Fitting an antibody to a bacterial sulfur carrier protein

How can an antibody hold a surface where greasy side chains lie among positive charges and glycine-rich loops? This site on the bacterial molybdopterin synthase sulfur carrier subunit posed that problem, since nonpolar patches need covering while exposed backbone needs hydrogen-bond partners. Every structure and outcome here was computed, not measured in a lab.

The target sequence: MADIEVRTYATLLKYLPGLDLKEGKKISAKEGLTIQGLLHQLGIPEKETKIIIVNGVHAELSCLLKDGDRVAIFPPVAGGAS

The starting antibody Fv: VH: EVKLVESGGGLVQPGGSLKLSCAASGITLSDYNMSWVRQTPEKRLEWVAYISDDGSKKYYPDTVKGRFTISRDNAKNSLYLQMSSLRSEDTAMYYCARPADPWNPLRAFDVWGAGTTVTVSS VL: DIQMTQSPSSLSASLGGKVTITCKASQDIRIVLAWYQHKPGKGPRLLIQYALILQPDIPSRFTGSGSGRDYSFSISNLEPEDIAIYYCLQGRNGATFGGGTQLEIK

Computed backbone of the complex, before any changes:
């Protein structure tokens, strides 16, 4: 089992209700879980995501999660037209 | 509305000192890491100092290391930059800035003040 | 340290037109790149972070793209309020701004 932290942003906040200002939501993940698997476990539709950041850098959906990873999940567009 | 207001700029001789202040309103500053960024007369932007939310970590680029000290007073909701041994190349507009992401504090700055001008001249 | 080469240093374009500004990093920055607009008398305004993510209340005519070392920023349907200096910022290792691009509209 690996313990990871997850944050979502903008329109994805609804998938992690009550997310703290500074802390991520702590998630227990089995060995070998990918980012794609994490999205499925959290009920986040893959098509609603644009960029996944693991430990401060861009990561692909096939990236394996490790104990202590910090995962930030961003939607396609954070803002609207003026 | 979140607002950052810098003050303390002015005209200083080479080798002199100044202390800049940044007063925050609309946010609780102790929730955020903070930075100072400057714009030179040539219109270049340069990050010059970082401080963590509790003040325990401070970072500087080599250009100012040993001469500038960032500090904060969370009770006064304020950020400071103590500048010493000032040089002509330190002439700039100085901004305080809030990191956009609590996990990645140097990736982007989403709130900036209007700046305070420091001129280092004989 | 990561160096950022921004080009062009200045450009002039017509209202309603489109412009593109580029930034090249000295090493792979894994899309950890932001774009700013800076007007006199104001602090810089964050437009885009992580190369692609438009900030709230920024019009969709502002766009970003790129990966690795090579990044682009475009403004379409240019308006008079777009007159400004534009900067990229890498944040993968420290914080390094590009040299800036002055946009004029004729």
């Amino acid at each position: 089992m690996a313990d990871i932290e997850v944050r979502t942003y903008a329109t994805l906040l609804k998938y992690l209700p009550g997310l703290d200002l500074k802390e991520g939501k702590k998630i227990s993940a089995k060995e070998g879980l990918t980012i794609q698997g994490l999205l499925h476990q959290l009920g986040i539709p893959e098509k609603e995501t644009k960029i996944i950041i693991v430990n401060g850098v861009h990561a692909e959906l096939s990236c394996l999660l490790k104990d202590g990873d910090r995962v930030a999940i961003f939607p396609p567009v954070a803002g609207g037209a003026s | 509305e979140v607002k950052l207001v810098e003050s303390g700029g002015g005209l200083v001789q080479p080798g002199g000192s100044l202390k800049l202040s940044c007063a925050a309103s609309g946010i609780t500053l102790s929730d955020y890491n903070m930075s100072w960024v400057r714009q030179t007369p040539e219109k270049r932007l340069e990050w010059v100092a970082y401080i963590s939310d509790d003040g325990s970590k401070k970072y500087y680029p080599d250009t100012v290391k040993g001469r500038f000290t960032i500090s904060r007073d969370n009770a006064k909701n304020s950020l400071y930059l103590q500048m010493s041994s000032l040089r002509s190349e330190d002439t700039a507009m100085y901004y305080c800035a809030r990191p956009a992401d609590p996990w990645n504090p140097l990736r982007a700055f989403d709130v900036w003040g209007a700046g305070t001008t420091v001129t280092v001249s004989s | 340290d990561i160096q950022m080469t921004q080009s062009p240093s200045s450009l002039s374009a017509s209202l309603g037109g489109k412009v593109t500004i580029t930034c090249k990093a000295s090493q792979d920055i894994r899309i950890v790149l932001a774009w700013y607009q800076h007007k006199p008398g104001k602090g810089p305004r964050l437009l885009i972070q992580y190369a692609l993510i438009l900030q709230p209340d920024i019009p969709s005519r502002f766009t970003g793209s790129g990966s690795g070392r090579d990044y682009s920023f475009s403004i379409s349907n240019l308006e008079p309020e777009d007159i400004a200096i534009y900067y990229c910022l890498q944040g993968r290792n420290g914080a390094t701004f590009g040299g800036g691009t002055q946009l004029e509209i004729k």

Numbering runs sequentially along each chain. Antibody residues are marked heavy or light, and all others belong to the target. At the start, heavy Trp103 lay against the strands around Arg7 and Arg70, heavy Asp53 formed a salt bridge with Lys22, and the light chain covered Ile51, Val57 and Phe74. Each candidate was built from and compared with the parent sequence, the best design up to then.

With heavy p.Arg107Ser + light p.Arg30Ile + light p.Tyr50Val + light p.Leu54Ile, the antibody was predicted to grip far worse. It could not be placed reliably on the target. Light Arg30 had hydrogen-bonded to the His58 backbone and light Tyr50 had covered Ile53 and Phe74, jobs that shorter aliphatic side chains may do poorly.

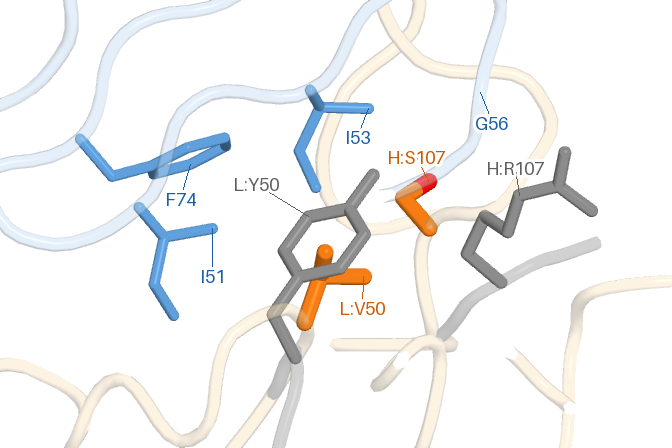
Light p.Tyr50Val and heavy p.Arg107Ser laid onto the parent's pose near Ile51, Ile53, Gly56 and Phe74, with old side chains gray, new ones orange and target residues blue. Only one of the repeated predictions is pictured each time, with dashes for its possible hydrogen bonds; a bond that most other predictions lack is treated as absent in the text.

Heavy p.Asp31Glu + p.Asp53Thr + p.Pro102Lys + p.Asn104Ser sent predicted binding far down, and the pose became uncertain. The salt bridge to Lys22 lost its acid, and a lysine replaced the proline beside Lys22, so unfavorable charge was a plausible cause.

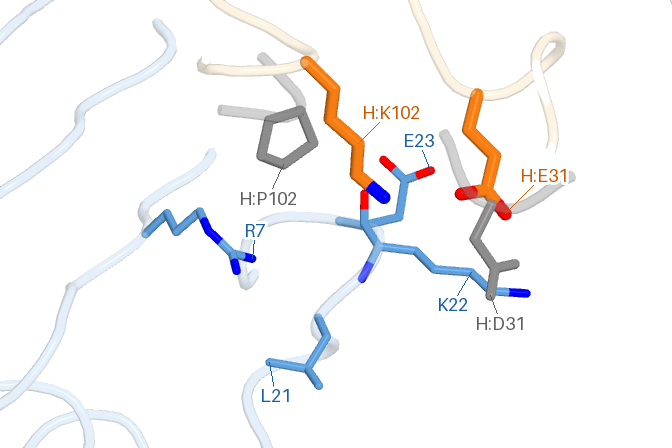
Heavy p.Pro102Lys and p.Asp31Glu near Arg7, Leu21, Lys22 and Glu23.

The heavy p.Asp31Val + light p.Val32Ile + light p.Tyr50Arg + light p.Leu52Ile candidate performed far worse in the model. No dependable pose emerged. Arginine may have suited the nonpolar Ile53 and Phe74 less than tyrosine had, though the other substitutions could have contributed.

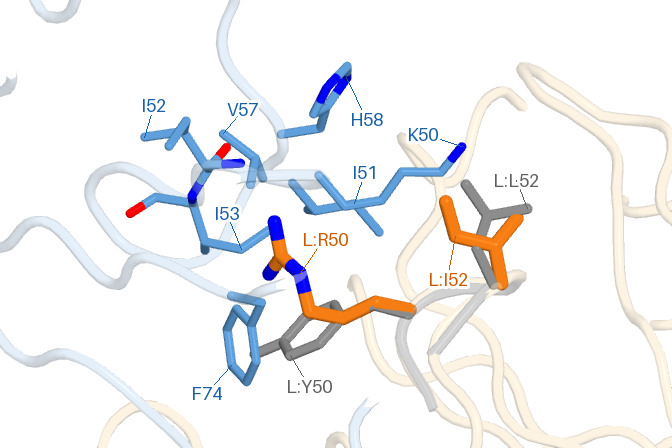
Light p.Tyr50Arg and p.Leu52Ile laid onto the parent's pose near Lys50, Ile51, Ile53 and Phe74.

Light p.Leu54Phe was a large predicted improvement. Leucine at this position had made a backbone-to-backbone hydrogen bond with Ala78. Phenylalanine kept it and added one with Pro76, while heavy Arg107 settled against Gly56. The ring probably helped by positioning the loop's backbone along the target's tail. This became the parent sequence.

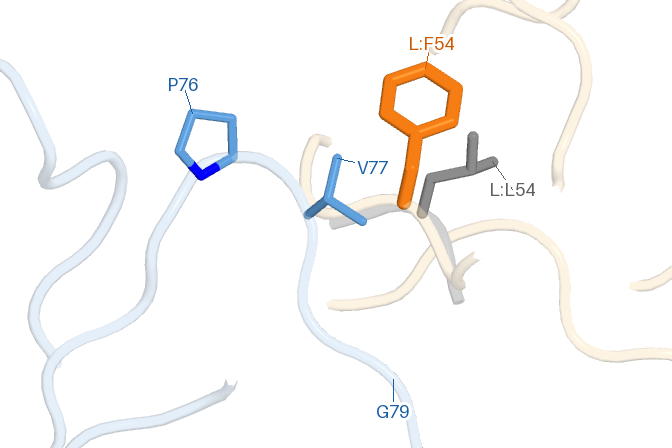
Light p.Leu54Phe beside Pro76, Val77 and Gly79.

With heavy p.Asp31Ser + light p.Ile31Lys, the modelled grip improved. The serine only grazed Leu21, and heavy Pro102 left Lys22. The lysine kept isoleucine's contacts with Ile51 and His58, presumably through its hydrocarbon stem. Next door, light Arg30 and Val32 closed on Val57, and light Arg30 gained a backbone-to-backbone bond with His58. Both substitutions were carried forward, their shares of the gain unknown.

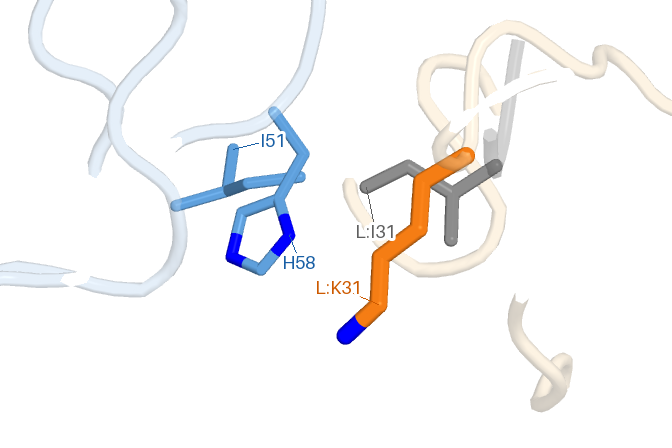
Light p.Ile31Lys beside Ile51 and His58.

For heavy p.Asn104Asp + heavy p.Asp110Glu + light p.Leu52Ile + light p.Ile53Phe, computed binding fell steeply. Light Ile53 had nestled among Lys50, Ile51, Phe74, Pro76 and Ala78, whereas phenylalanine reached only Phe74 and Pro75. Light Phe54 also lost its bond with Pro76. The ring may have been too bulky for that niche, although it was not tested alone.

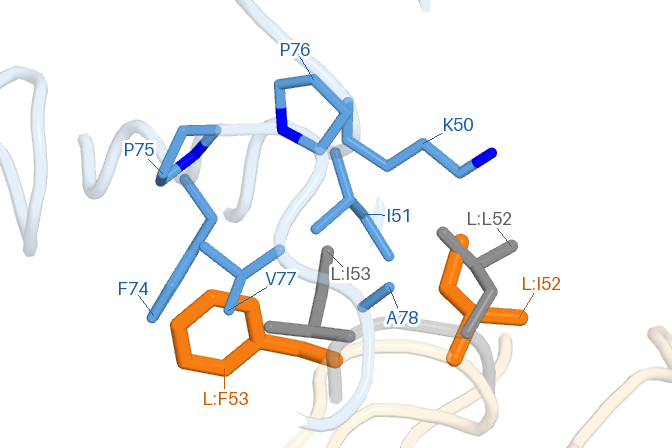
Light p.Ile53Phe and p.Leu52Ile near Lys50, Ile51, Phe74 and Pro76.

The light p.Leu52Trp candidate was predicted to perform far worse than the parent sequence. Both side chains rested against Lys50, so the contacts did not explain the drop. The indole may simply have been too large.

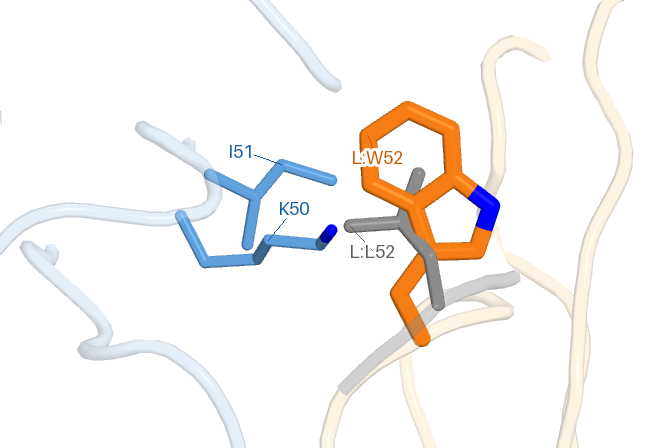
Light p.Leu52Trp beside Lys50 and Ile51.

Heavy p.Pro99Asn + heavy p.Ala100Ser + heavy p.Asn104Phe + light p.Gln55Glu amounted to a predicted improvement. Heavy Asn104 had only brushed Ile53 and Gly56, but phenylalanine lay against Asn55, Gly56 and Arg70, where a flat ring could cover backbone and an arginine's stem. Heavy Pro102 also met Arg7. Heavy positions 99 and 100 still made no lasting contact, and light 55 still skimmed the tail. The ring was a plausible but unisolated contributor, and all four substitutions entered the parent sequence.

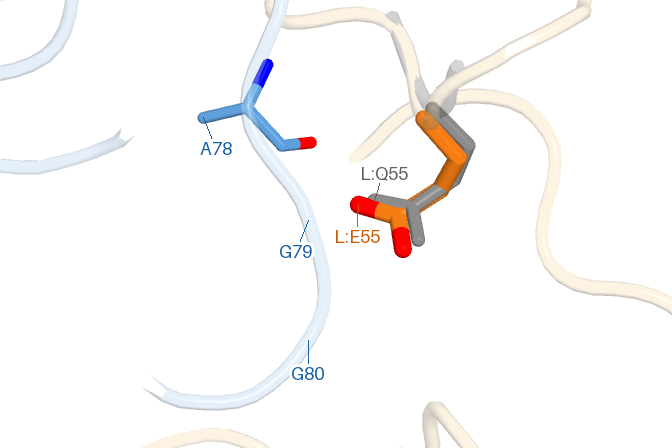
Light p.Gln55Glu near Ala78, Gly79 and Gly80.

With heavy p.Trp103Tyr + light p.Arg30Tyr + light p.Lys31Asn + light p.Tyr50Trp, the expected grip was far weaker, and the complex could not be modelled with confidence. Heavy Trp103 had spanned Glu5, Val6, Arg7, Gly24, Arg70 and Val71 while hydrogen-bonding to the Lys22 backbone. Tyrosine might not do both, and asparagine lacked the long stem of light Lys31.

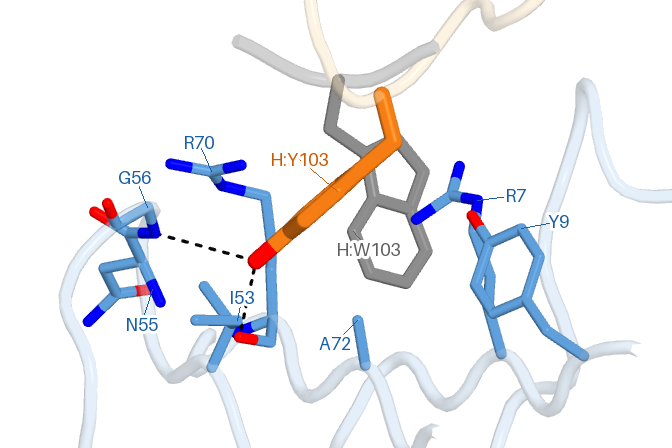
Heavy p.Trp103Tyr near Arg7, Tyr9, Arg70 and Ala72.

Light p.Glu55Ile lowered predicted binding. Glutamate had skimmed the tail from Val77 to Gly80, while isoleucine reached only Val77 and Ala78, and heavy Pro102 lost Arg7. A flexible polar side chain probably suited this exposed, glycine-rich stretch better.

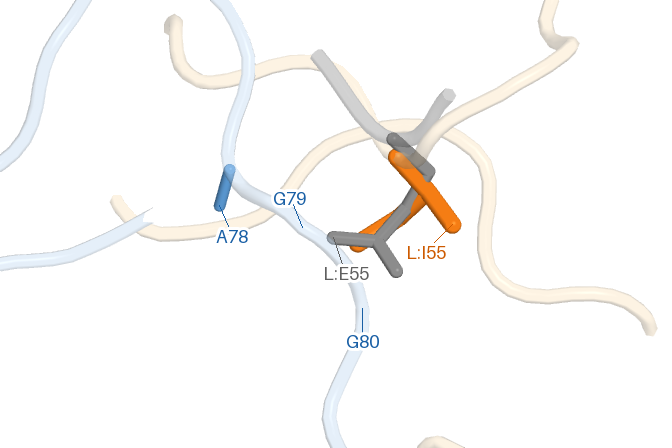
Light p.Glu55Ile near Ala78, Gly79 and Gly80.

The heavy p.Phe104Trp + light p.Arg92Tyr candidate was computed to be on par with the parent sequence. The tryptophan added Ile53 and Ala72 to phenylalanine's contacts, but heavy Trp103 lost Val71. Tyrosine touched Val57 as arginine had. Wider coverage brought no net gain, and the pair was not kept.

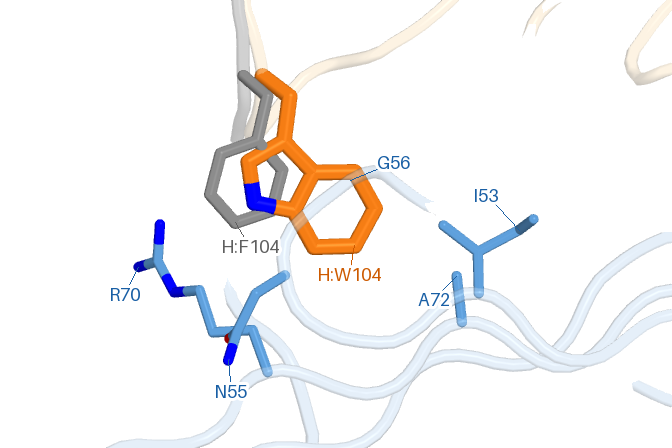
Heavy p.Phe104Trp among Ile53, Asn55, Gly56, Arg70 and Ala72.

Light p.Arg30Asp + p.Arg92Gln was a large predicted setback. Aspartate still hydrogen-bonded to His58, but the backbone-to-backbone bond vanished, and light positions 30, 32 and 92 all left Val57. The arginines' long stems had probably helped enclose that valine, though the loss of positive charge may also have mattered.

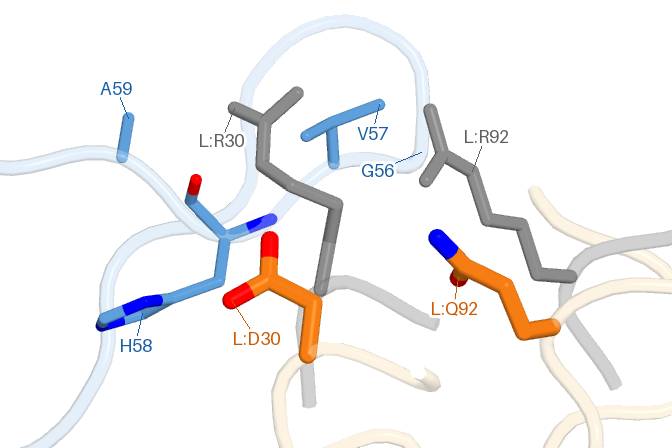
Light p.Arg30Asp and p.Arg92Gln near Gly56, Val57, His58 and Ala59.

With light p.Phe54Met, the modelled grip stayed about the same. Methionine preserved the backbone bonds with Pro76 and Ala78 and added contact with Val77. This suggested that backbone placement mattered more than aromaticity. The parent sequence kept phenylalanine.

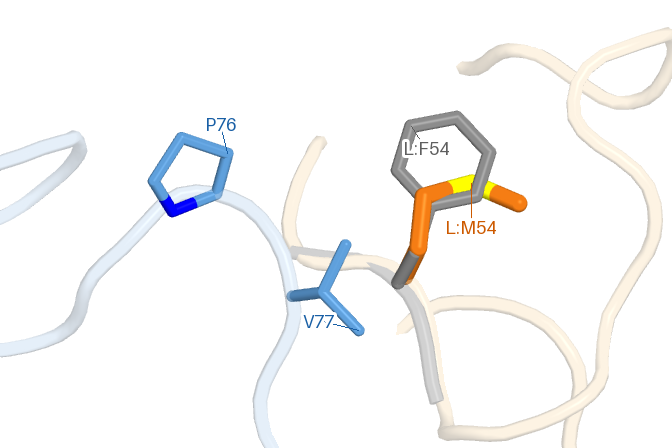
Light p.Phe54Met beside Pro76 and Val77.

Heavy p.Tyr32Phe left predicted binding flat. Removing the hydroxyl ended the contact with Ala81, which apparently contributed little. Tyrosine stayed.

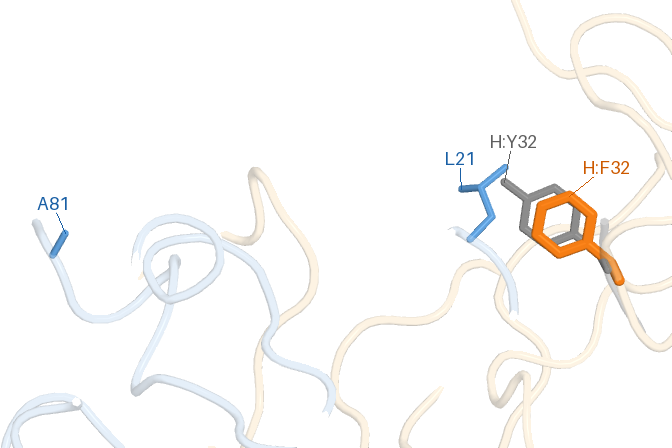
Heavy p.Tyr32Phe near Leu21 and Ala81.

The light p.Arg30Tyr + p.Tyr50Trp candidate performed worse in the prediction. Tyrosine kept Val57 and the backbone-to-backbone bond with His58 but lost arginine's additional hydrogen bond there. Tryptophan added Gly56 to its contacts, while heavy Pro102 lost Arg7 and heavy Phe104 lost Arg70. This pair still yielded a pose, so the earlier, larger drop probably involved heavy p.Trp103Tyr, light p.Lys31Asn or both.

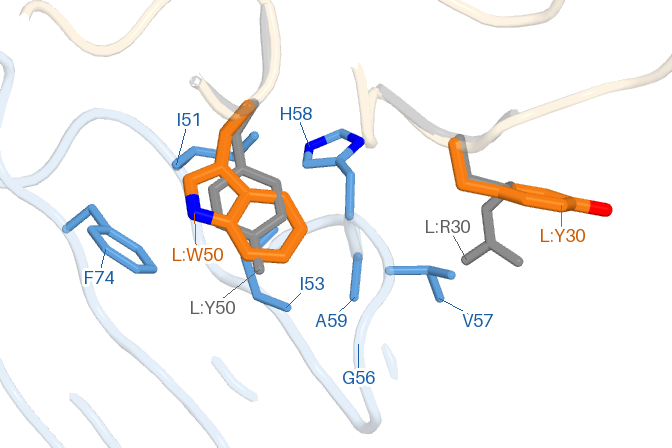
Light p.Tyr50Trp and p.Arg30Tyr near Ile51, Ile53, Val57, His58 and Phe74.

The best design overall carried heavy p.Asp31Ser + p.Pro99Asn + p.Ala100Ser + p.Asn104Phe and light p.Ile31Lys + p.Leu54Phe + p.Gln55Glu. It was predicted to bind far better than the starting antibody, with a confidently modelled interface.

Its sequence: VH: EVKLVESGGGLVQPGGSLKLSCAASGITLSSYNMSWVRQTPEKRLEWVAYISDDGSKKYYPDTVKGRFTISRDNAKNSLYLQMSSLRSEDTAMYYCARNSDPWFPLRAFDVWGAGTTVTVSS VL: DIQMTQSPSSLSASLGGKVTITCKASQDIRKVLAWYQHKPGKGPRLLIQYALIFEPDIPSRFTGSGSGRDYSFSISNLEPEDIAIYYCLQGRNGATFGGGTQLEIK

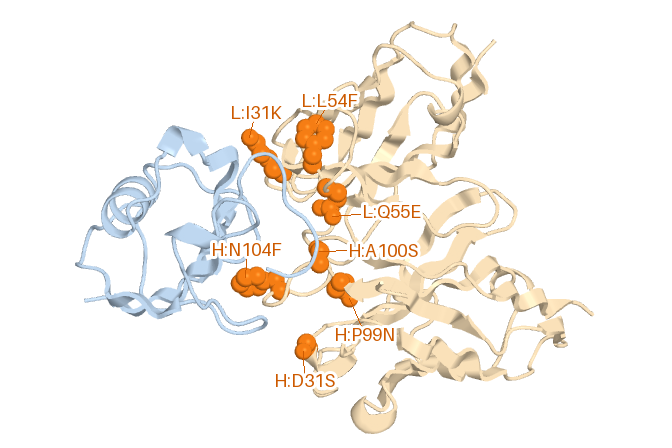
The final complex, with the target pale blue, the antibody pale orange and side chains that differ from the start shown as orange spheres.

On the heavy chain, the predictions favored tryptophan at 103 across the strands, an aromatic at 104 over Gly56 and Arg70, and an acid at 53 facing Lys22, although these preferences came from combined substitutions. On the light chain, they favored phenylalanine or methionine at 54, with backbone bonds to Pro76 and Ala78, and a polar residue at 55. The best design also kept long side chains at light 30 and 92 around Val57, lysine at light 31 against Ile51 and His58, and tyrosine at light 50 over Ile53 and Phe74.

The clearest things to avoid were tryptophan at light 52 and isoleucine at light 55. Combinations that enlarged light Ile53, replaced light Tyr50 or uncovered Val57 also fared poorly. In these models, the target rewarded well-placed backbone and snug packing more reliably than added bulk.